# Editing a nanobody against the ribonuclease VapC

The target was VapC, a bacterial ribonuclease, with this sequence: MFLLDTNIVSELRKIRPHGAVVAWIESVADADLHLSAVTLGEIQAGIEITRDQDVIKAVEIEVWADQASATYNVLPMDASTFRVWAKLMHRQSNTVYEDAMIAATAIVHKLTVVTRNTRDFERFNVPLFNPFGD

The starting binder was this nanobody: QVQLQESGGGLVQPGGSLRLSCAASGSTSSRNIFGWYRQVPGKERELVATILPTGDTLFADSARGRFTISRGNAKNTVYLQMNNLKPEDTAVYYCWSMHVLVPNHITWGQGTQVTVSS

Structure prediction before any mutation:
Amino acid sequence: MFLLDTNIVSELRKIRPHGAVVAWIESVADADLHLSAVTLGEIQAGIEITRDQDVIKAVEIEVWADQASATYNVLPMDASTFRVWAKLMHRQSNTVYEDAMIAATAIVHKLTVVTRNTRDFERFNVPLFNPFGD
Amino acid sequence: QVQLQESGGGLVQPGGSLRLSCAASGSTSSRNIFGWYRQVPGKERELVATILPTGDTLFADSARGRFTISRGNAKNTVYLQMNNLKPEDTAVYYCWSMHVLVPNHITWGQGTQVTVSS
């Protein structure tokens, strides 16, 4: 049903996450929630940057990421997904690599991409939902 | 929204046993982290036990070896089995729940009284 973009996952981790996003995620059945392997990769890249500055904080985020990936179905990208990704990337800047990977995953699995950045995803013609309501 | 209801408290003699239950309802998921805190009047709440979605468990030192935590078959009920109870285990026991993706948002139950005395 739903594929969470990285910005939603990051919002939910905040000390004071946006109330509408919290209410939405708590209303959705677990079977309907999916994460992308791309999102886990983006989170790990952020962990490594954090580790350069604050090892304790980096470990805290890493423990959380391990729990999230053990709890939810993290969708990999196989060859067919990468072929879809390549089609989406045609004539696009490399700056949208990760967004296109999330969009390709959503297309292959027939999911709605959940993101605040709906304008960034419009180019990929995937179903979108913004739980922030803006 | 998750709603939690505790049961199974009561009066028991030292060395006795009780089994607390926590029934989760609403949009509760088997994927939540669940646990038990206890509070003695005039003191802060103390973590007792936690059960992760993976089935892994964590215990406070005061509970380790005497208490076990488990989920029911339907995974919407969480149990705390308390054995070899001592007077210092007397407290209000609260069930709590947390969505894995929302680590700073905890739901609490109403509490159930456990009293250990001769």

Every structure here was modelled, and computation rather than experiment decided whether an edit strengthened binding, weakened it or left it alone. Residues are numbered sequentially along each chain, not by an antibody scheme.

## The site

The nanobody sat against a patch of helices and loops. Its CDR3 loop, from H99 to H105, covered the target's hydrophobic L12, V22, W64 and Y72 and reached polar neighbours such as E26, Q67 and T71. From CDR1, S29 and R31 met the target's acidic D30, while P53 in CDR2 rested against target T71.

Each variant was made from the best design so far, called the working design, and compared with it.

## L101I and P103V

The binder bearing these CDR3 edits was predicted to stick to the target far worse than the starting design. Binder L101 had rested on target Y72, and binder P103 on target R13 and W64. The variant could not be placed reliably, so its contacts are unknown. Losing the rigid proline may have loosened the loop, but neither edit was tested alone. Both were dropped.

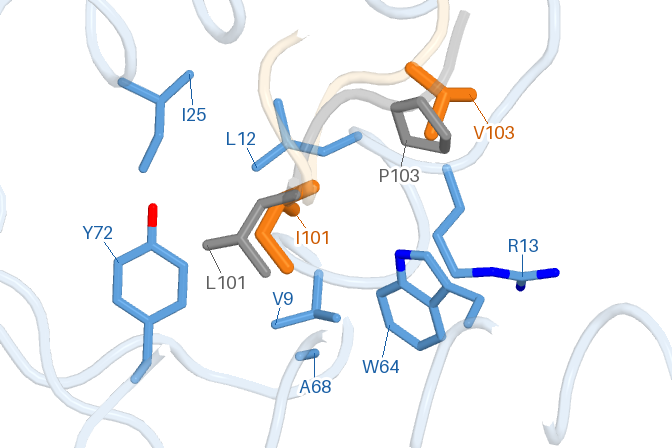
L101I and P103V laid onto the earlier pose near target L12, R13, W64 and Y72, with old side chains gray, new ones orange and target residues blue. Dashes in these pictures mark polar contacts in a single prediction; the description keeps to bonds found in a majority of the models.

## S30D and M98R

This variant looked like an improvement in predicted binding. In CDR3, M98 had made no lasting contact, whereas the long, polar R98 hydrogen-bonded to target Q67. In CDR1, the new aspartate sat close to the target's own D30, normally an unfavourable pairing of charges.

Elsewhere, binder L101 gained contact with target L12 and a bond from its backbone to target W64. The gain could not be assigned to either edit, and both entered the working design.

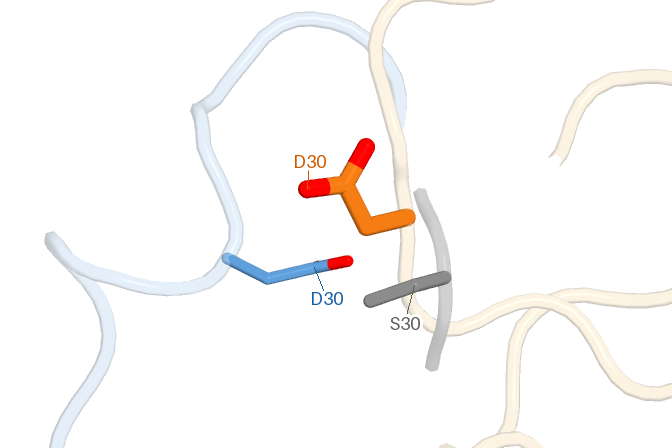
Binder S30D beside target D30.

## D30S and R98Q

For predicted binding, this pair was inconsequential. Restoring the binder's serine replaced the like-charge pairing with hydrogen bonds to target D30. Meanwhile, Q98 lost the arginine's bond to target Q67, and binder L101 gave up its new contacts. These effects may have cancelled, or neither charged residue may have mattered much. The working design kept D30 and R98.

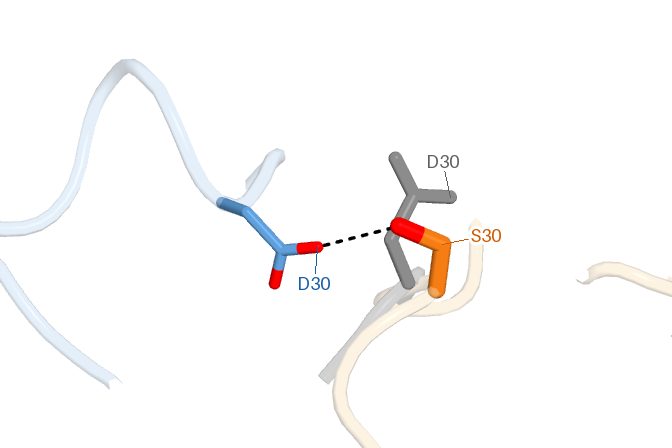
Binder D30S beside target D30.

## H99L

Relative to the working design, H99L probably bound better, according to the prediction. This CDR3 histidine had hydrogen-bonded to target Y72, while the leucine lay against target E26. Next door, binder V100 and L101 gained packing with target A68 and W64, respectively, although binder R98 lost its bond to target Q67.

A compact nonpolar side chain may have let the neighbouring residues settle more closely onto the target. L99 was carried forward.

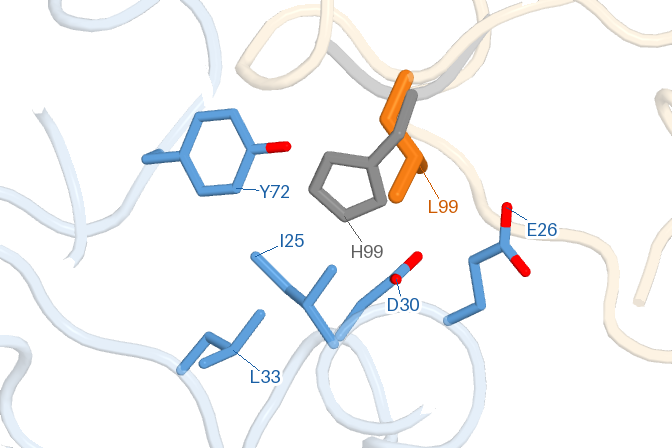
H99L among target I25, E26, D30, L33 and Y72.

## S29E and L101V

For this variant, binding was expected to be far weaker than the working design's. Binder S29 had hydrogen-bonded to target D30, but glutamate, which shares that residue's charge, found no stable partner. The shorter V101 still touched target L12 and Y72 but lost both its packing and its backbone bond with target W64. Either loss could explain the drop, and neither edit was kept.

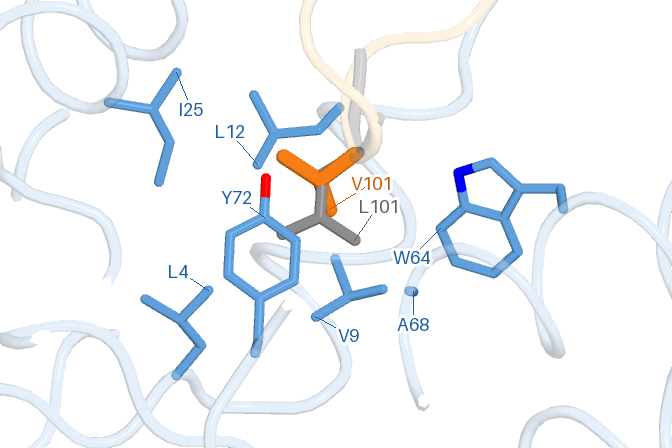
L101V among target L12, W64, Y72 and their neighbours.

## N32Y and L101I

Against the working design, the predicted advantage went to the variant. Binder I101 kept target L12, Y72 and the backbone bond to W64, while trading packing on W64 for packing on target L35. In CDR1, N32 had had no regular partner, and Y32 only grazed target E26.

Isoleucine branches closer to the backbone than leucine and may fit this hydrophobic patch better, although a contribution from the tyrosine cannot be excluded. Both edits were kept. The result also made P103V the likelier culprit in the earlier pairing with L101I.

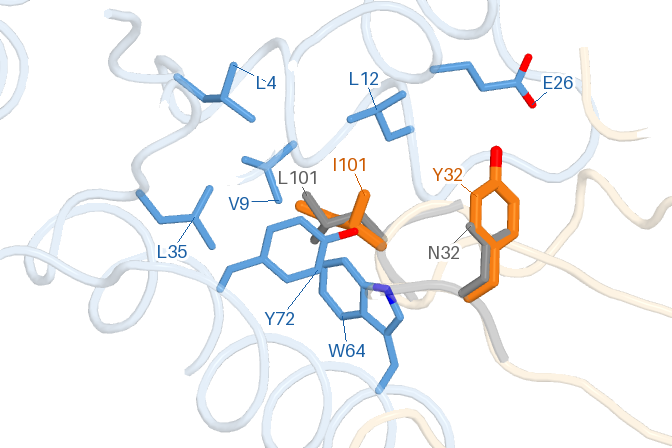
L101I and N32Y with target L12, E26, L35, W64 and Y72.

## V102F

The binder bearing V102F was predicted to stick less well than the working design. Valine at this CDR3 position had touched target L12, and phenylalanine also reached target P17, V22 and I25. However, binder R31 lost its salt bridge to target D30, binder L99 left target E26, and binder N104 lost its bond to the backbone of target K14.

Making room for the ring may have disturbed the rest of the interface. The edit was discarded.

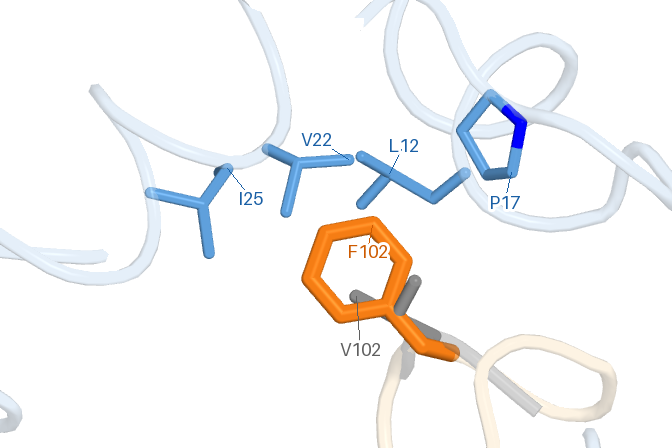
V102F among target L12, P17, V22 and I25.

## I101Y and P103K

Honestly, this variant looked like a large step backward in predicted binding. Binder I101 had nestled against target L12, L35 and Y72, and binder P103 against target R13 and W64. No trustworthy arrangement emerged for the variant, so any explanation is tentative. Tyrosine may have been too bulky, while lysine removed the proline's rigidity and could have brought a positive charge near target R13. The working design was unchanged.

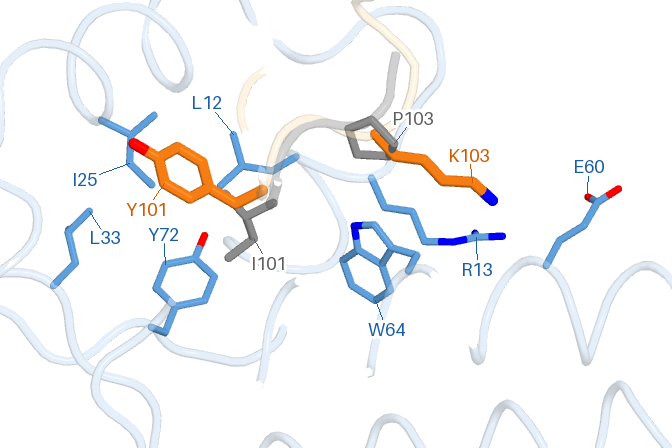
I101Y and P103K with target L12, R13, W64 and Y72.

## V100T and I101M

For modelled binding, these CDR3 edits were very harmful. Binder T100 gained a hydrogen bond to target T71 but lost valine's contact with target Y72 and its backbone bond to target W64. The flexible M101 kept isoleucine's partners and added packing on target V9 and W64.

Farther away, binder R31 lost its bonds to the backbone of target D30 and T71. Wider contact at position 101 apparently could not make up for these losses, and both edits were dropped.

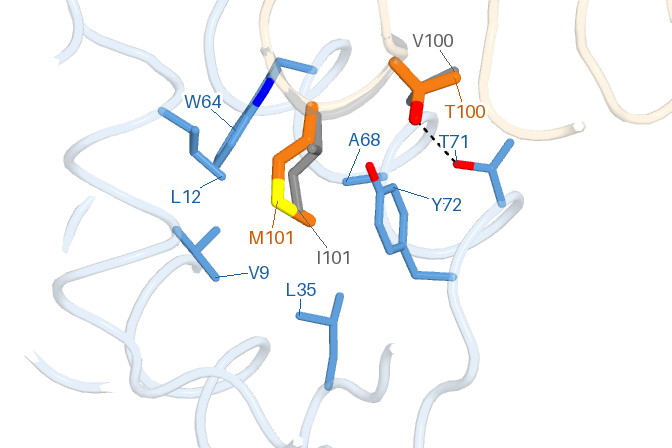
V100T and I101M with target V9, L12, L35, W64, T71 and Y72.

## I33T and V100T

Relative to the working design, this pair probably bound worse in the model. In CDR1, I33 had only brushed target Q67, and T33 made no lasting contact. Binder T100 again lost target Y72 and the backbone bond to target W64.

Threonine is close to valine in shape but swaps a methyl for a hydroxyl, so the repeated loss suggested that this spot prefers a nonpolar group. V100T was never tested alone, however. Neither edit was kept.

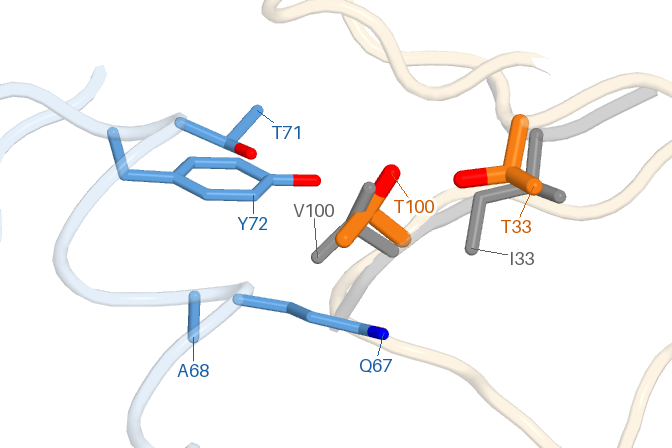
V100T and I33T near target Q67, A68, T71 and Y72.

## S29R and R31M

With these CDR1 edits, binding was expected to be weaker than the working design's. Binder R29 formed a salt bridge with target D30 and bonded to the backbone of target I25 and V28. Binder M31 still lay against target D30, T71 and Y72, but lacked arginine's salt bridge and its bonds to the backbone of target D30 and T71.

An arginine at 29 apparently could not stand in for one at 31, which had linked separate stretches of the target. S29 and R31 stayed.

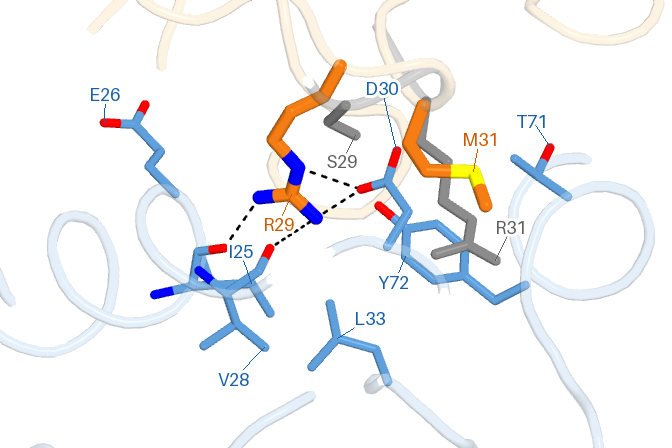
S29R and R31M with target I25, V28, D30, T71 and Y72.

## V100Y

Between V100Y and the working design, the predicted advantage went to the working design by a wide margin. Tyrosine kept contact with target Q67 and T71 but lost target Y72 and the backbone bond to target W64. Binder I101 also came away from target L35. This single edit suggested that the space filled by valine cannot take a large ring without unseating the loop, and it was rejected.

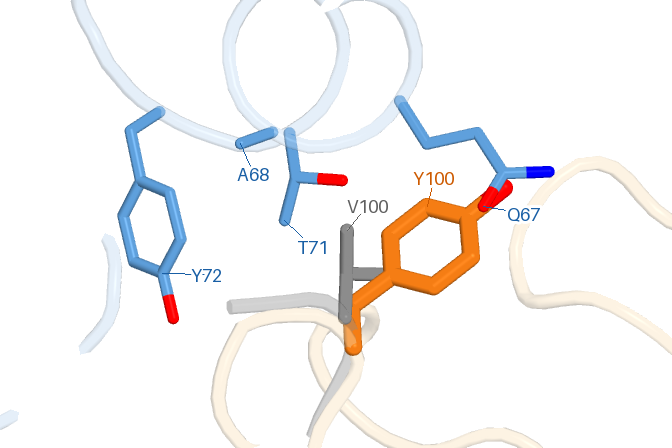
V100Y beside target Q67, A68, T71 and Y72.

## L52T and V102I

The binder bearing these edits was predicted to hold the target better than the working design. Binder I102 kept target L12 and extended to target V22 and I25, while the backbone of binder I101 gained a bond to target Y72. In CDR2, L52 had leaned on target Q67, which T52 hardly reached.

Isoleucine adds just one carbon to valine, perhaps enough to fill the space without the disruption seen with phenylalanine. Its effect was not separated from that of L52T, and both were carried forward.

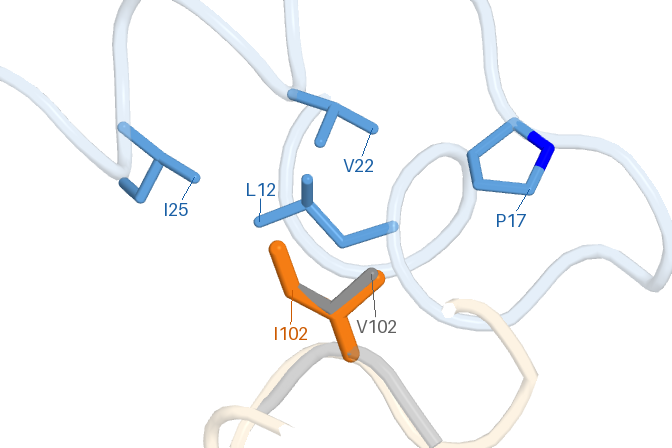
V102I among target L12, P17, V22 and I25.

## P53H

This CDR2 variant looked like a big step backward in predicted binding. Histidine touched target T71, as proline had, and binder R31 lost a hydrogen bond to target N73. Those contacts hardly explain so large a drop, though proline may have been holding the loop in shape. P53 stayed.

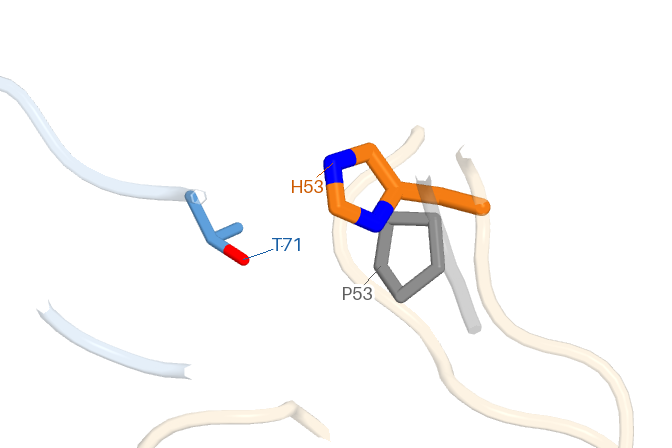
P53H beside target T71.

## L99M

For predicted binding, L99M was harmful. The longer methionine kept target E26 and added target I25. Binder R31, however, lost its bonds to target N73 and to the backbone of target D30 and T71, turning to the backbone of target V28 instead. The extra reach may have displaced that arginine, and the working design kept L99.

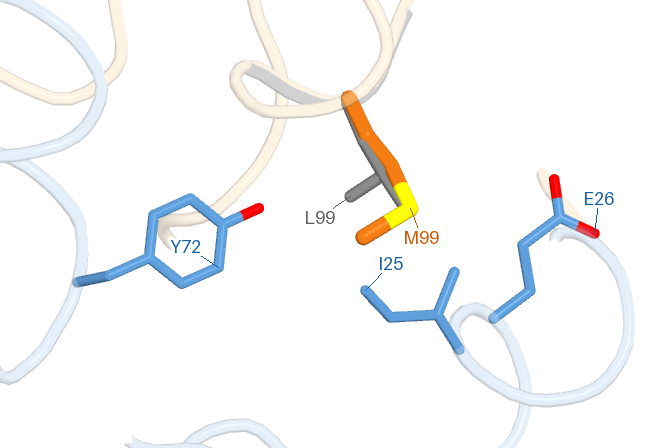
L99M with target I25, E26 and Y72.

## V100Q and I101V

Relative to the working design, this pair was predicted to bind far worse. Of valine's partners, binder Q100 retained only target Q67. Binder V101 left target L12 and L35 and lay against target A68, T71 and Y72. The whole nanobody shifted, and its S29 lost the bond to target D30.

A polar residue next to a shortened one probably anchored CDR3 poorly on this hydrophobic surface. Both edits were discarded.

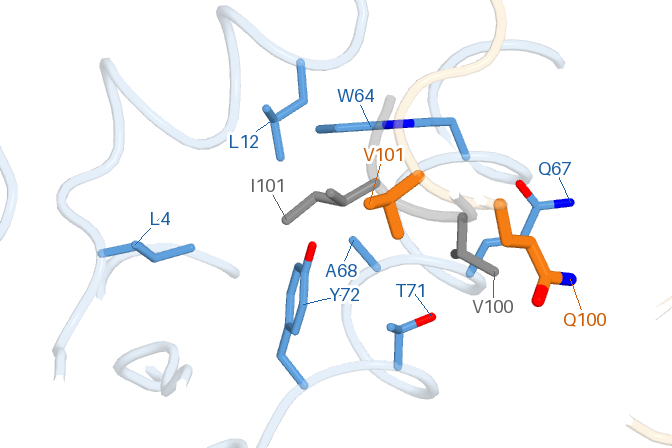
V100Q and I101V with target L12, W64, Q67, A68, T71 and Y72.

## D30S and L99R

For this variant, expected binding was far weaker than the working design's. Binder S30 removed the like-charge pairing but scarcely met target D30. Binder R99 traded leucine's contact with target E26 for a salt bridge to target D30 and bonds to the backbone of target I25 and V28. Meanwhile, binder I101 lost target L35 and its backbone bond to target W64.

Since D30S had been tolerated in an earlier pair, the arginine was the likelier cause, perhaps by pulling CDR3 out of position. Neither edit was kept.

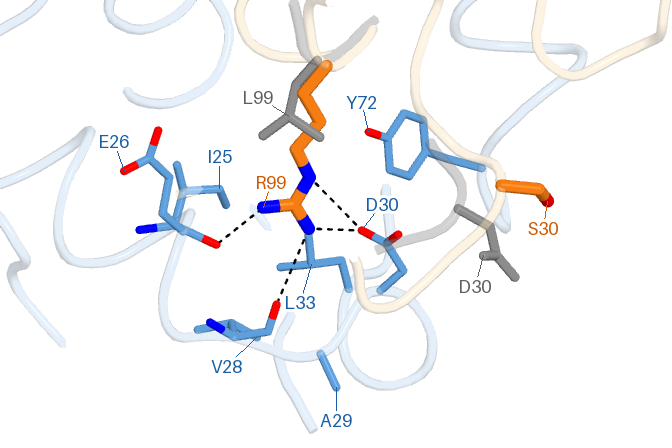
Binder L99R and D30S with target I25, E26, V28 and D30.

## T28I

T28I against the working design was a tie in predicted binding. In CDR1, threonine had only skimmed target D30, whereas isoleucine settled against target S27 and V28. Binder L99 lost contact with target E26, possibly offsetting the gain. The working design kept T28.

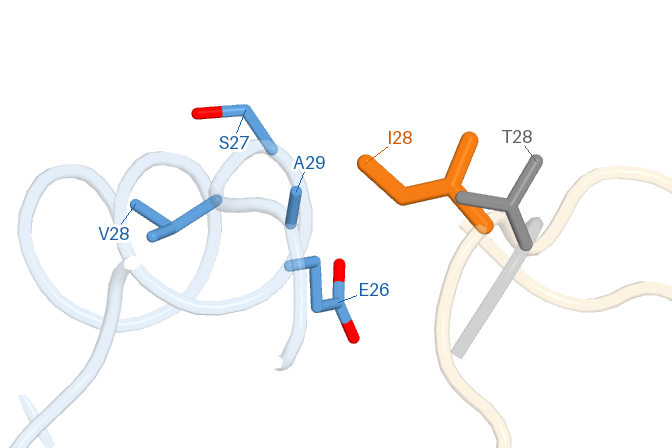
T28I beside target E26, S27, V28 and A29.

## The final design

The best design carried S30D, N32Y, L52T, M98R, H99L, L101I and V102I. It was predicted to bind far better than the starting nanobody, and its interface was modelled with confidence.

Its sequence was: QVQLQESGGGLVQPGGSLRLSCAASGSTSDRYIFGWYRQVPGKERELVATITPTGDTLFADSARGRFTISRGNAKNTVYLQMNNLKPEDTAVYYCWSRLVIIPNHITWGQGTQVTVSS

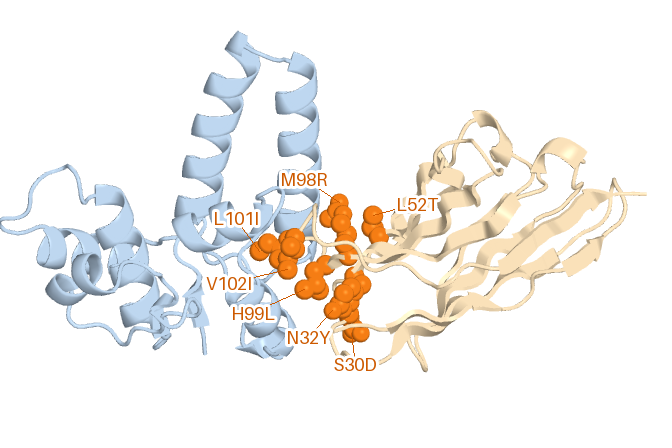
The final complex, with the target pale blue, the binder pale orange and side chains that differ from the start as orange spheres.

## What VapC wants from a binder

The predictions favour a run of modestly sized, branched hydrophobic side chains in CDR3. Leucine at 99 lay against target E26, and valine at 100 against target Q67, A68, T71 and Y72. Isoleucine at 101 met target L12, L35 and Y72, and isoleucine at 102 met target L12, V22 and I25. Hydrogen bonds from the loop's backbone to target W64 and Y72 accompanied this packing.

Around that core, the favoured designs kept a small hydrogen-bonding serine at 29 for target D30, an arginine at 31 that reached the target's backbone and N73, and prolines at 53 and 103. Binder N104 and H105 also made contact but were never varied. The case for the new residues at binder positions 30, 32, 52 and 98 is less clear, since each arrived with another edit.

The predictions argue against aromatic rings at binder positions 100 and 102, longer side chains at 99 and histidine at 53. Paired edits also cast doubt on polar residues at 100, on valine, methionine or tyrosine at 101, and on replacing P103. Above all, they favour filling space without disturbing CDR3 or R31, since several variants that made new contacts at the expense of those anchors were predicted to bind worse.